Side-chain replacements in a minibinder against the toxin RelE

Target, addiction module toxin RelE: MKRSGPPVFEVRLRSKRVQRELDSLQRIDHERVLNKMNALADAPTPQGCEKLRDSIYRIRVGDIRVIYLVDEDNKRIEVGAIRRRSKRTYRGIDELFR

Starting minibinder: QSRRRIELSPEVRARATAGMSEASQAELQRHAGRSVTIAELKARARELYRRLGISPAERQRRLNIISGLNSGRVPPPNPPEQ

All structures and binding effects here come from computation, and none has been measured.

1. Would I regret ordering the starting design with V36L, I38N and R73E? Result: Probably; predicted binding gets worse. In the starting design, binder Val36 rests on target Gln26, Ile38 sits against target Asp23 and His30, and Arg73 forms a salt bridge with target Asp42. The variant cannot be placed reliably on the target. A polar residue at 38 or an acid facing Asp42 might be responsible. The starting design remains the baseline.

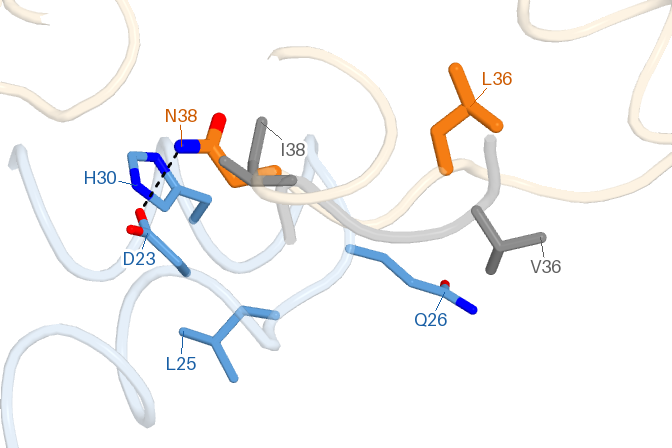
I38N and V36L near target Asp23, Gln26 and His30, with old side chains in gray, new ones in orange and target residues in blue. Only one of the repeated predictions is pictured each time, with dashes for its possible hydrogen bonds; the text follows the consensus of the predictions, so the two can differ.

2. Are N64D, P75K and P77L harmful or helpful? Result: Very helpful, by prediction, and this variant becomes the baseline. In the binder's tail, Lys75 keeps proline's contact with target Arg12 and adds backbone hydrogen bonds to Val11 and Leu13 of the same target strand. Lysine has the backbone NH that proline lacks, which plausibly permits this pairing. Binder Asp64 bonds to target Gln19 as asparagine did, while Leu77 only grazes the target where proline fitted closely. No single replacement can be credited.

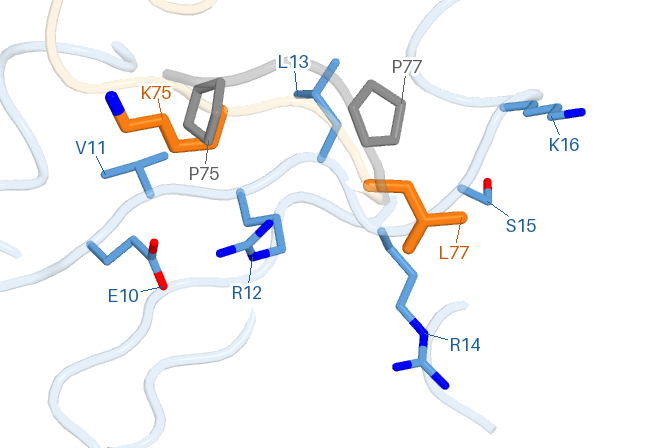
P77L and P75K beside the target stretch from Glu10 to Lys16.

3. Would L69F and V74A hurt how this binder sticks to the target? Result: Yes, they are predicted to hurt badly. Binder Val74 nestles among target Val11, Leu13, Met37 and Asn38, whereas alanine reaches only Val11. Binder Leu69 lies on target Leu13 and Gln19, while Phe69 meets Val11, Leu13, Leu34 and Met37. The ring apparently cannot make up for valine on this hydrophobic patch, and may itself disturb the fit. Binder Asp64 also loses its bond to target Gln19.

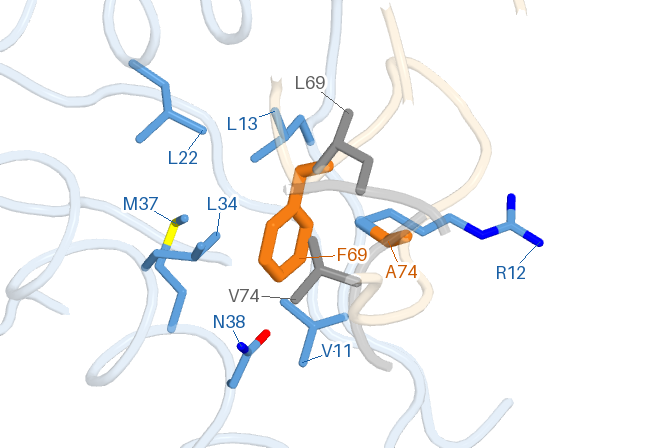
V74A and L69F near target Val11, Leu13, Leu34 and Met37, with the old binder laid onto the new pose.

4. After R3N, K42A and K75P, how well does this binder bind? Result: Far less well than the baseline, according to the prediction. No dependable arrangement of the complex emerges, so only the old contacts offer clues. Binder Arg3 has no stable partner, but alanine cannot keep the salt bridge from Lys42 to target Asp23, and proline at 75 would be expected to break the pairing with the target strand.

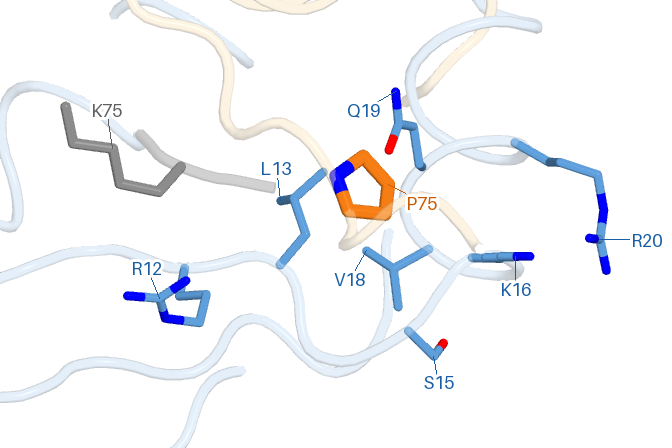
K75P near target Arg12, Leu13 and Gln19, with the variant laid onto the earlier design's pose.

5. In what direction, if any, would H31S, V36E and L77P move binding? Result: Upward in the prediction, and all three enter the baseline. Binder Pro77 settles against target Leu13, Ser15 and Lys16, replacing leucine's glancing contact, and its rigid ring may steady the tail. Binder Ser31 just reaches target Arg27, and Glu36 touches target Gln26 more lightly than valine did. Binder Ile38 also gains a backbone bond to target Leu25, so proline is only one candidate for the gain.

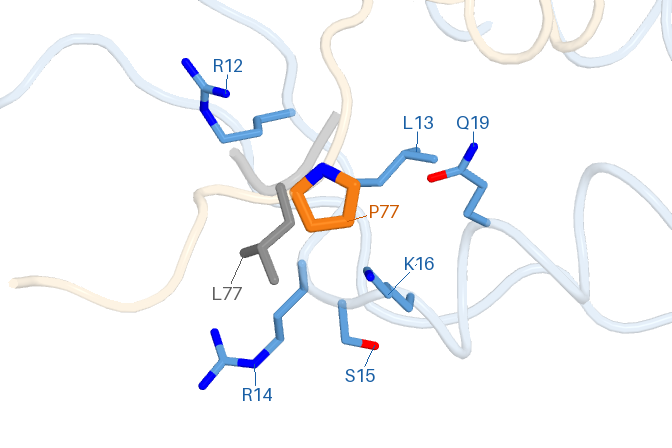
L77P beside target Leu13, Ser15 and Lys16.

6. What is the call on D64N with K75P: keep, cut, or indifferent? Result: Cut; modelled binding worsens sharply. Binder Pro75 still leans on target Arg12 but loses the backbone bonds to Val11 and Leu13, and Asn64 lets go of target Gln19. Asparagine does make that bond in the starting design, so the lost strand pairing seems the likelier cause.

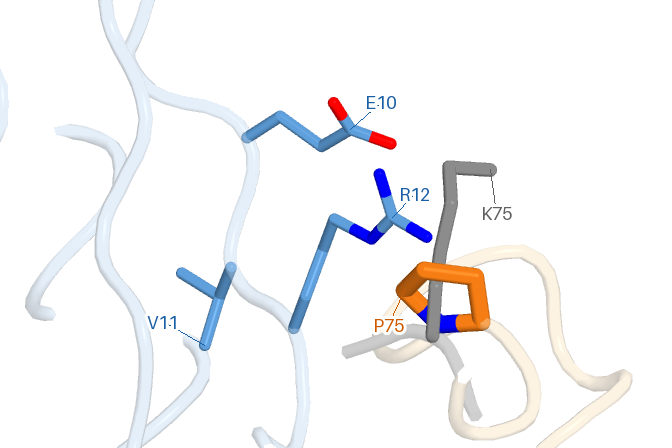
K75P alongside target Glu10, Val11 and Arg12.

7. Is a variant with Q60E, K75D and P77Y one I would regret ordering? Result: Probably; it is expected to bind less well. Binder Asp75 keeps the backbone pairing but brings a negative charge close to target Glu10, which may repel it. Binder Tyr77 contacts target Arg14 in place of Leu13, and its neighbor Asn78 comes away from target Arg12. Binder position 60 has no lasting contact in either form.

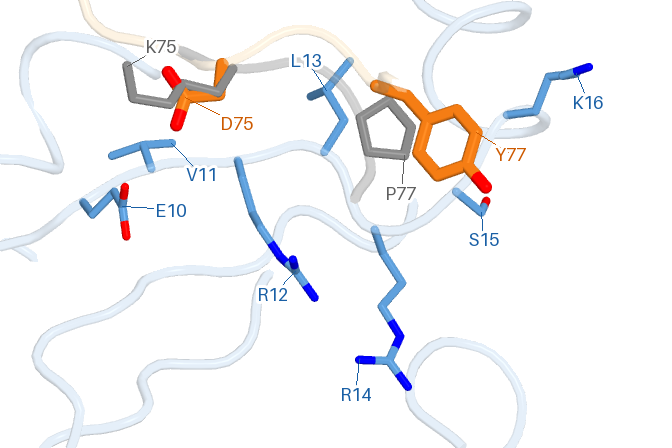
P77Y and K75D along target residues Glu10 to Lys16.

8. Is the combination of S35R, T37S and P77L harmful or helpful? Result: Very harmful, going by the prediction. Binder Arg35 adds contact with target Gln26, but the smaller Ser37 loses target Leu25. Binder Leu77 gives up target Leu13 and Lys16 for Arg14 and a backbone bond to Arg12, and binder Asp64 parts from target Gln19. Proline may fit 77 better, although leucine was part of the large gain in variant 2 and may not explain this drop alone.

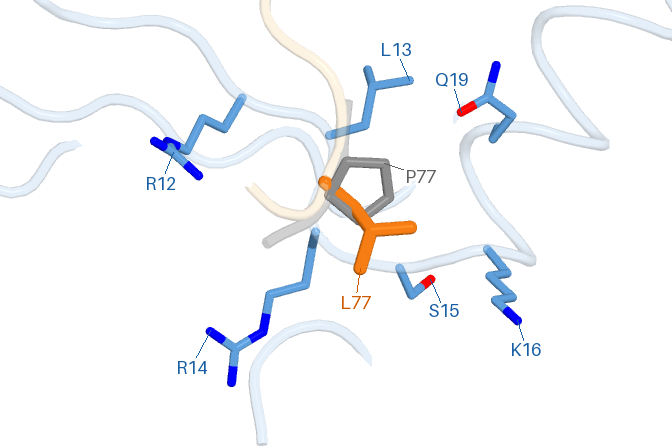
P77L near target Arg12, Leu13, Arg14, Ser15 and Lys16.

9. Would I6T, S67N and G68I weaken the binder's hold? Result: Yes, a large loss is predicted. Ser67, on the binder's fourth helix, hydrogen-bonds to target Asp23 and His30, whereas Asn67 only skims Gln19 and Asp23. Binder Ile68 loses glycine's light touch on target His30 and Leu34, suggesting that this corner has little room for larger residues. Binder Thr6 trades isoleucine's packing against target Arg27, Ile28 and Glu31 for a backbone bond to Arg27.

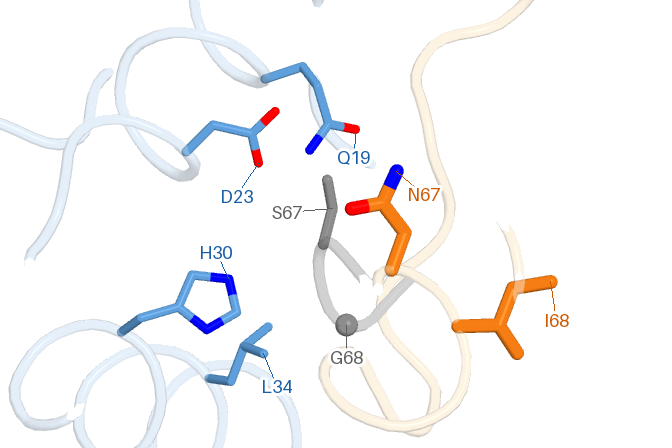
S67N and G68I among target Gln19, Asp23, His30 and Leu34.

10. With S31I and R44E in place, how well does the binder bind? Result: Better than before, as modelled, so both are carried into the baseline. Binder Ser31 only brushed target Arg27, and neither Ile31 nor either residue at 44 stays in touch with the target. Elsewhere, binder Arg5 and Ser67 gain hydrogen bonds to target Arg27 and Gln19, respectively, while contacts with target Leu25 disappear. Contacts at the two replaced helix positions do not explain the gain.

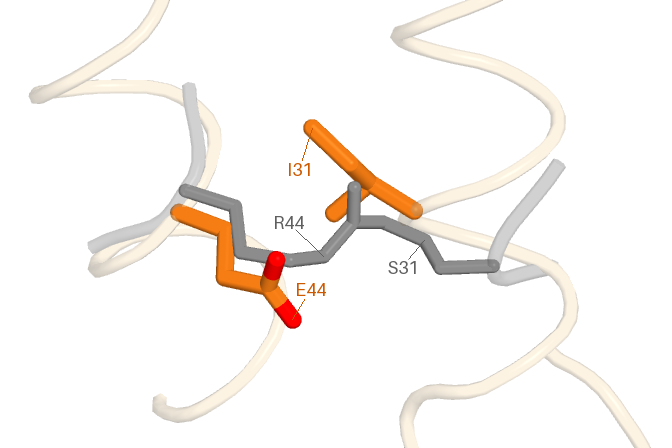
S31I and R44E, with the old binder laid onto the new pose and no target residue near enough to draw.

11. Which way, if any, would K75D and P77Y move binding? Result: Steeply downward, by prediction. Binder Lys75 lies against target Glu10 and Arg12; aspartate preserves the backbone pairing but sets like charges together at Glu10. Binder Tyr77 again exchanges target Leu13 for Arg14, and binder Asp64 and Ser67 both lose their bonds to target Gln19. This echoes variant 7 without Q60E, though the charge and the bulky ring remain inseparable as causes.

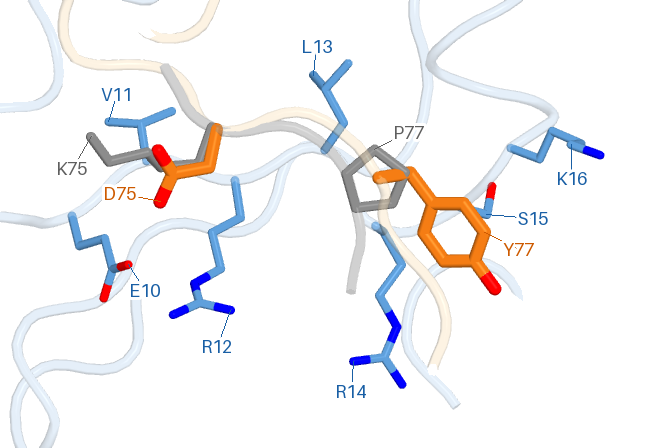
P77Y and K75D with target Glu10, Arg12, Arg14 and Lys16.

12. Keep, cut, or indifferent on E36L, I38T and K42R? Result: Indifferent; computed binding is about flat, and the baseline stays. On the binder's third helix, Thr38 is branched like isoleucine and retains its contacts with target Asp23 and His30, while Arg42 preserves the salt bridge to Asp23. That conserved chemistry probably explains the tolerance. Binder Leu36 gains a backbone bond to target Arg27, with no evident net benefit.

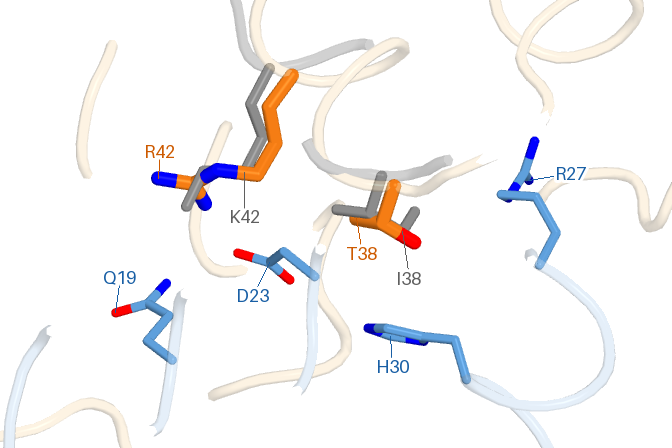
I38T and K42R near target Asp23, Arg27 and His30.

13. Would ordering E7D, E36D and R73K be cause for regret? Result: Not really; predicted binding is essentially unchanged, and the baseline is retained. The binder's acids at 7 and 36 are marginal contacts of target Arg27 at either length. Binder Lys73 keeps the backbone bond to target Asn38 and the contact with Ala41, but loses Val8 and the salt bridge to Asp42. That bridge seems dispensable, at least while the position stays positive.

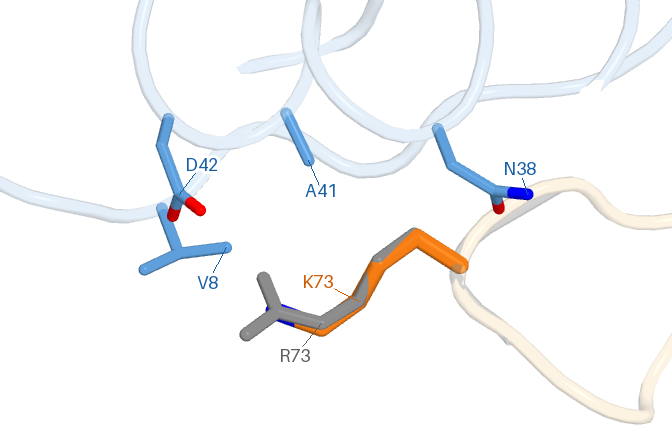
R73K beside target Val8, Asn38, Ala41 and Asp42.

14. Do I38K, S67H and P76E harm or help? Result: They appear to do great harm to modelled binding. In the baseline, binder Ile38 and Ser67 both engage target Asp23 and His30, and the backbone of Pro76 bonds to target Arg12. The variant finds no trustworthy binding position. A long lysine and a bulky histidine could crowd the same stretch of target surface, but that is conjecture.

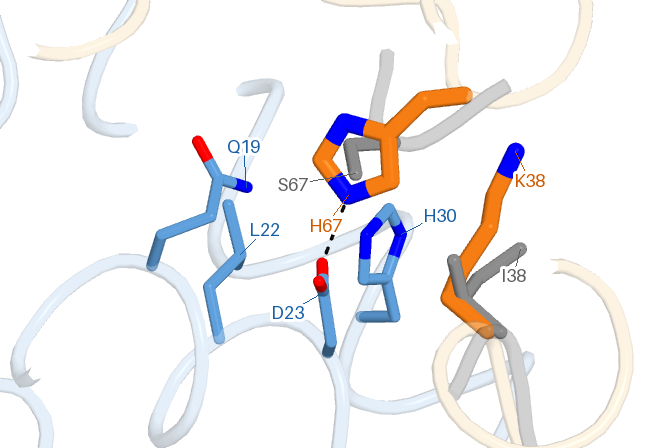
S67H and I38K around target Gln19, Leu22, Asp23 and His30.

15. Would R5Y, K75G and P76E hurt the binder's grip on the target? Result: Yes, they are predicted to hurt. Binder Gly75 pairs with target Val11 but no longer with Leu13, and has no side chain to lay against Glu10 and Arg12. Binder Glu76 keeps the backbone bond to target Arg12, while Tyr5 loses the one to target Arg27. Adding glycine and removing the adjacent proline may leave the tail too flexible.

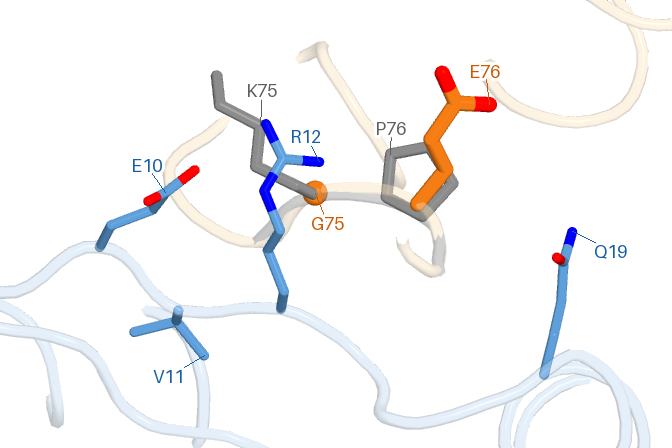
K75G and P76E near target Glu10, Val11 and Arg12.

16. After S24D, D64N and K75P, how well does this binder bind? Result: Much less well than the baseline, by prediction. Binder position 24 has no steady partner before or after. Binder Pro75 again forfeits the pairing with target Val11 and Leu13, and Asn64 has only a faint contact with target Gln19 in place of a hydrogen bond. The resemblance to variant 6 points to the two replacements they share.

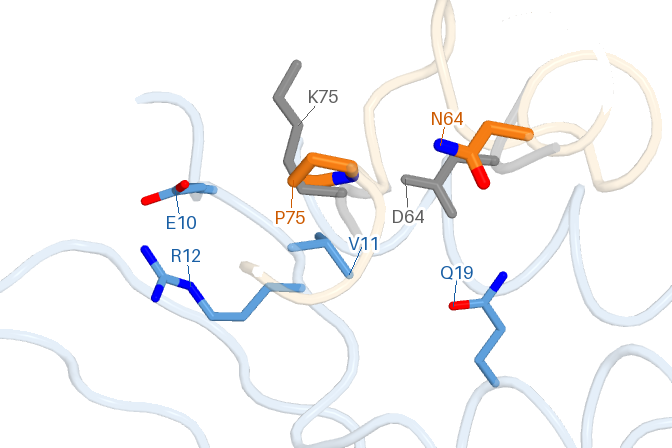
K75P and D64N with target Glu10, Val11, Arg12 and Gln19.

The best design overall is variant 10, which carries H31I, V36E, R44E, N64D and P75K relative to the start. It is predicted to bind far better than the starting design, and its interface is modelled with confidence.

Final sequence: QSRRRIELSPEVRARATAGMSEASQAELQRIAGRSETIAELKAEARELYRRLGISPAERQRRLDIISGLNSGRVKPPNPPEQ

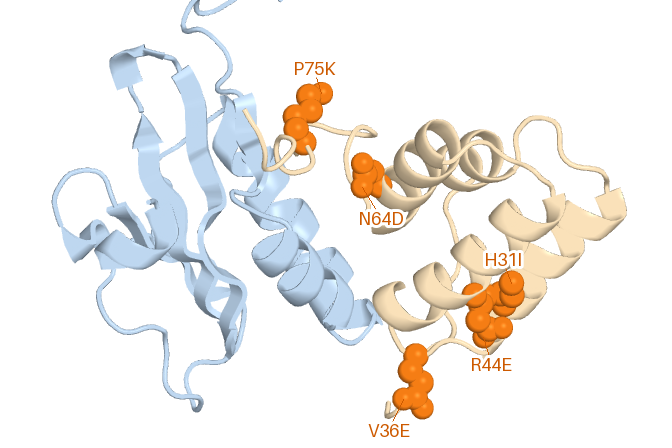
The whole final complex, with the target in pale blue, the binder in pale orange and side chains that differ from the start as orange spheres.

What does RelE want from a binder? Because replacements always came in groups, the preferences at single positions are inferences. The predictions favor a tail that pairs its backbone with target Val11 and Leu13. Binder position 75 does best with a free backbone NH and a side chain, such as lysine, that suits target Glu10. Around it, they favor Leu69 and Val74 on the hydrophobic patch centered on target Leu13, a positive residue at 73, and proline at 77.

Around target Gln19, Asp23 and His30, the predictions favor aspartate at binder position 64, a small serine and glycine at 67 and 68, isoleucine or threonine at 38, and lysine or arginine at 42 for the salt bridge. Binder position 36 appears tolerant. The choices to avoid, on this computed evidence, are proline, glycine or aspartate at 75, bulky residues at 67, 68 or 77, phenylalanine at 69 combined with alanine at 74, and possibly asparagine or lysine at 38 and loss of the charge at 42.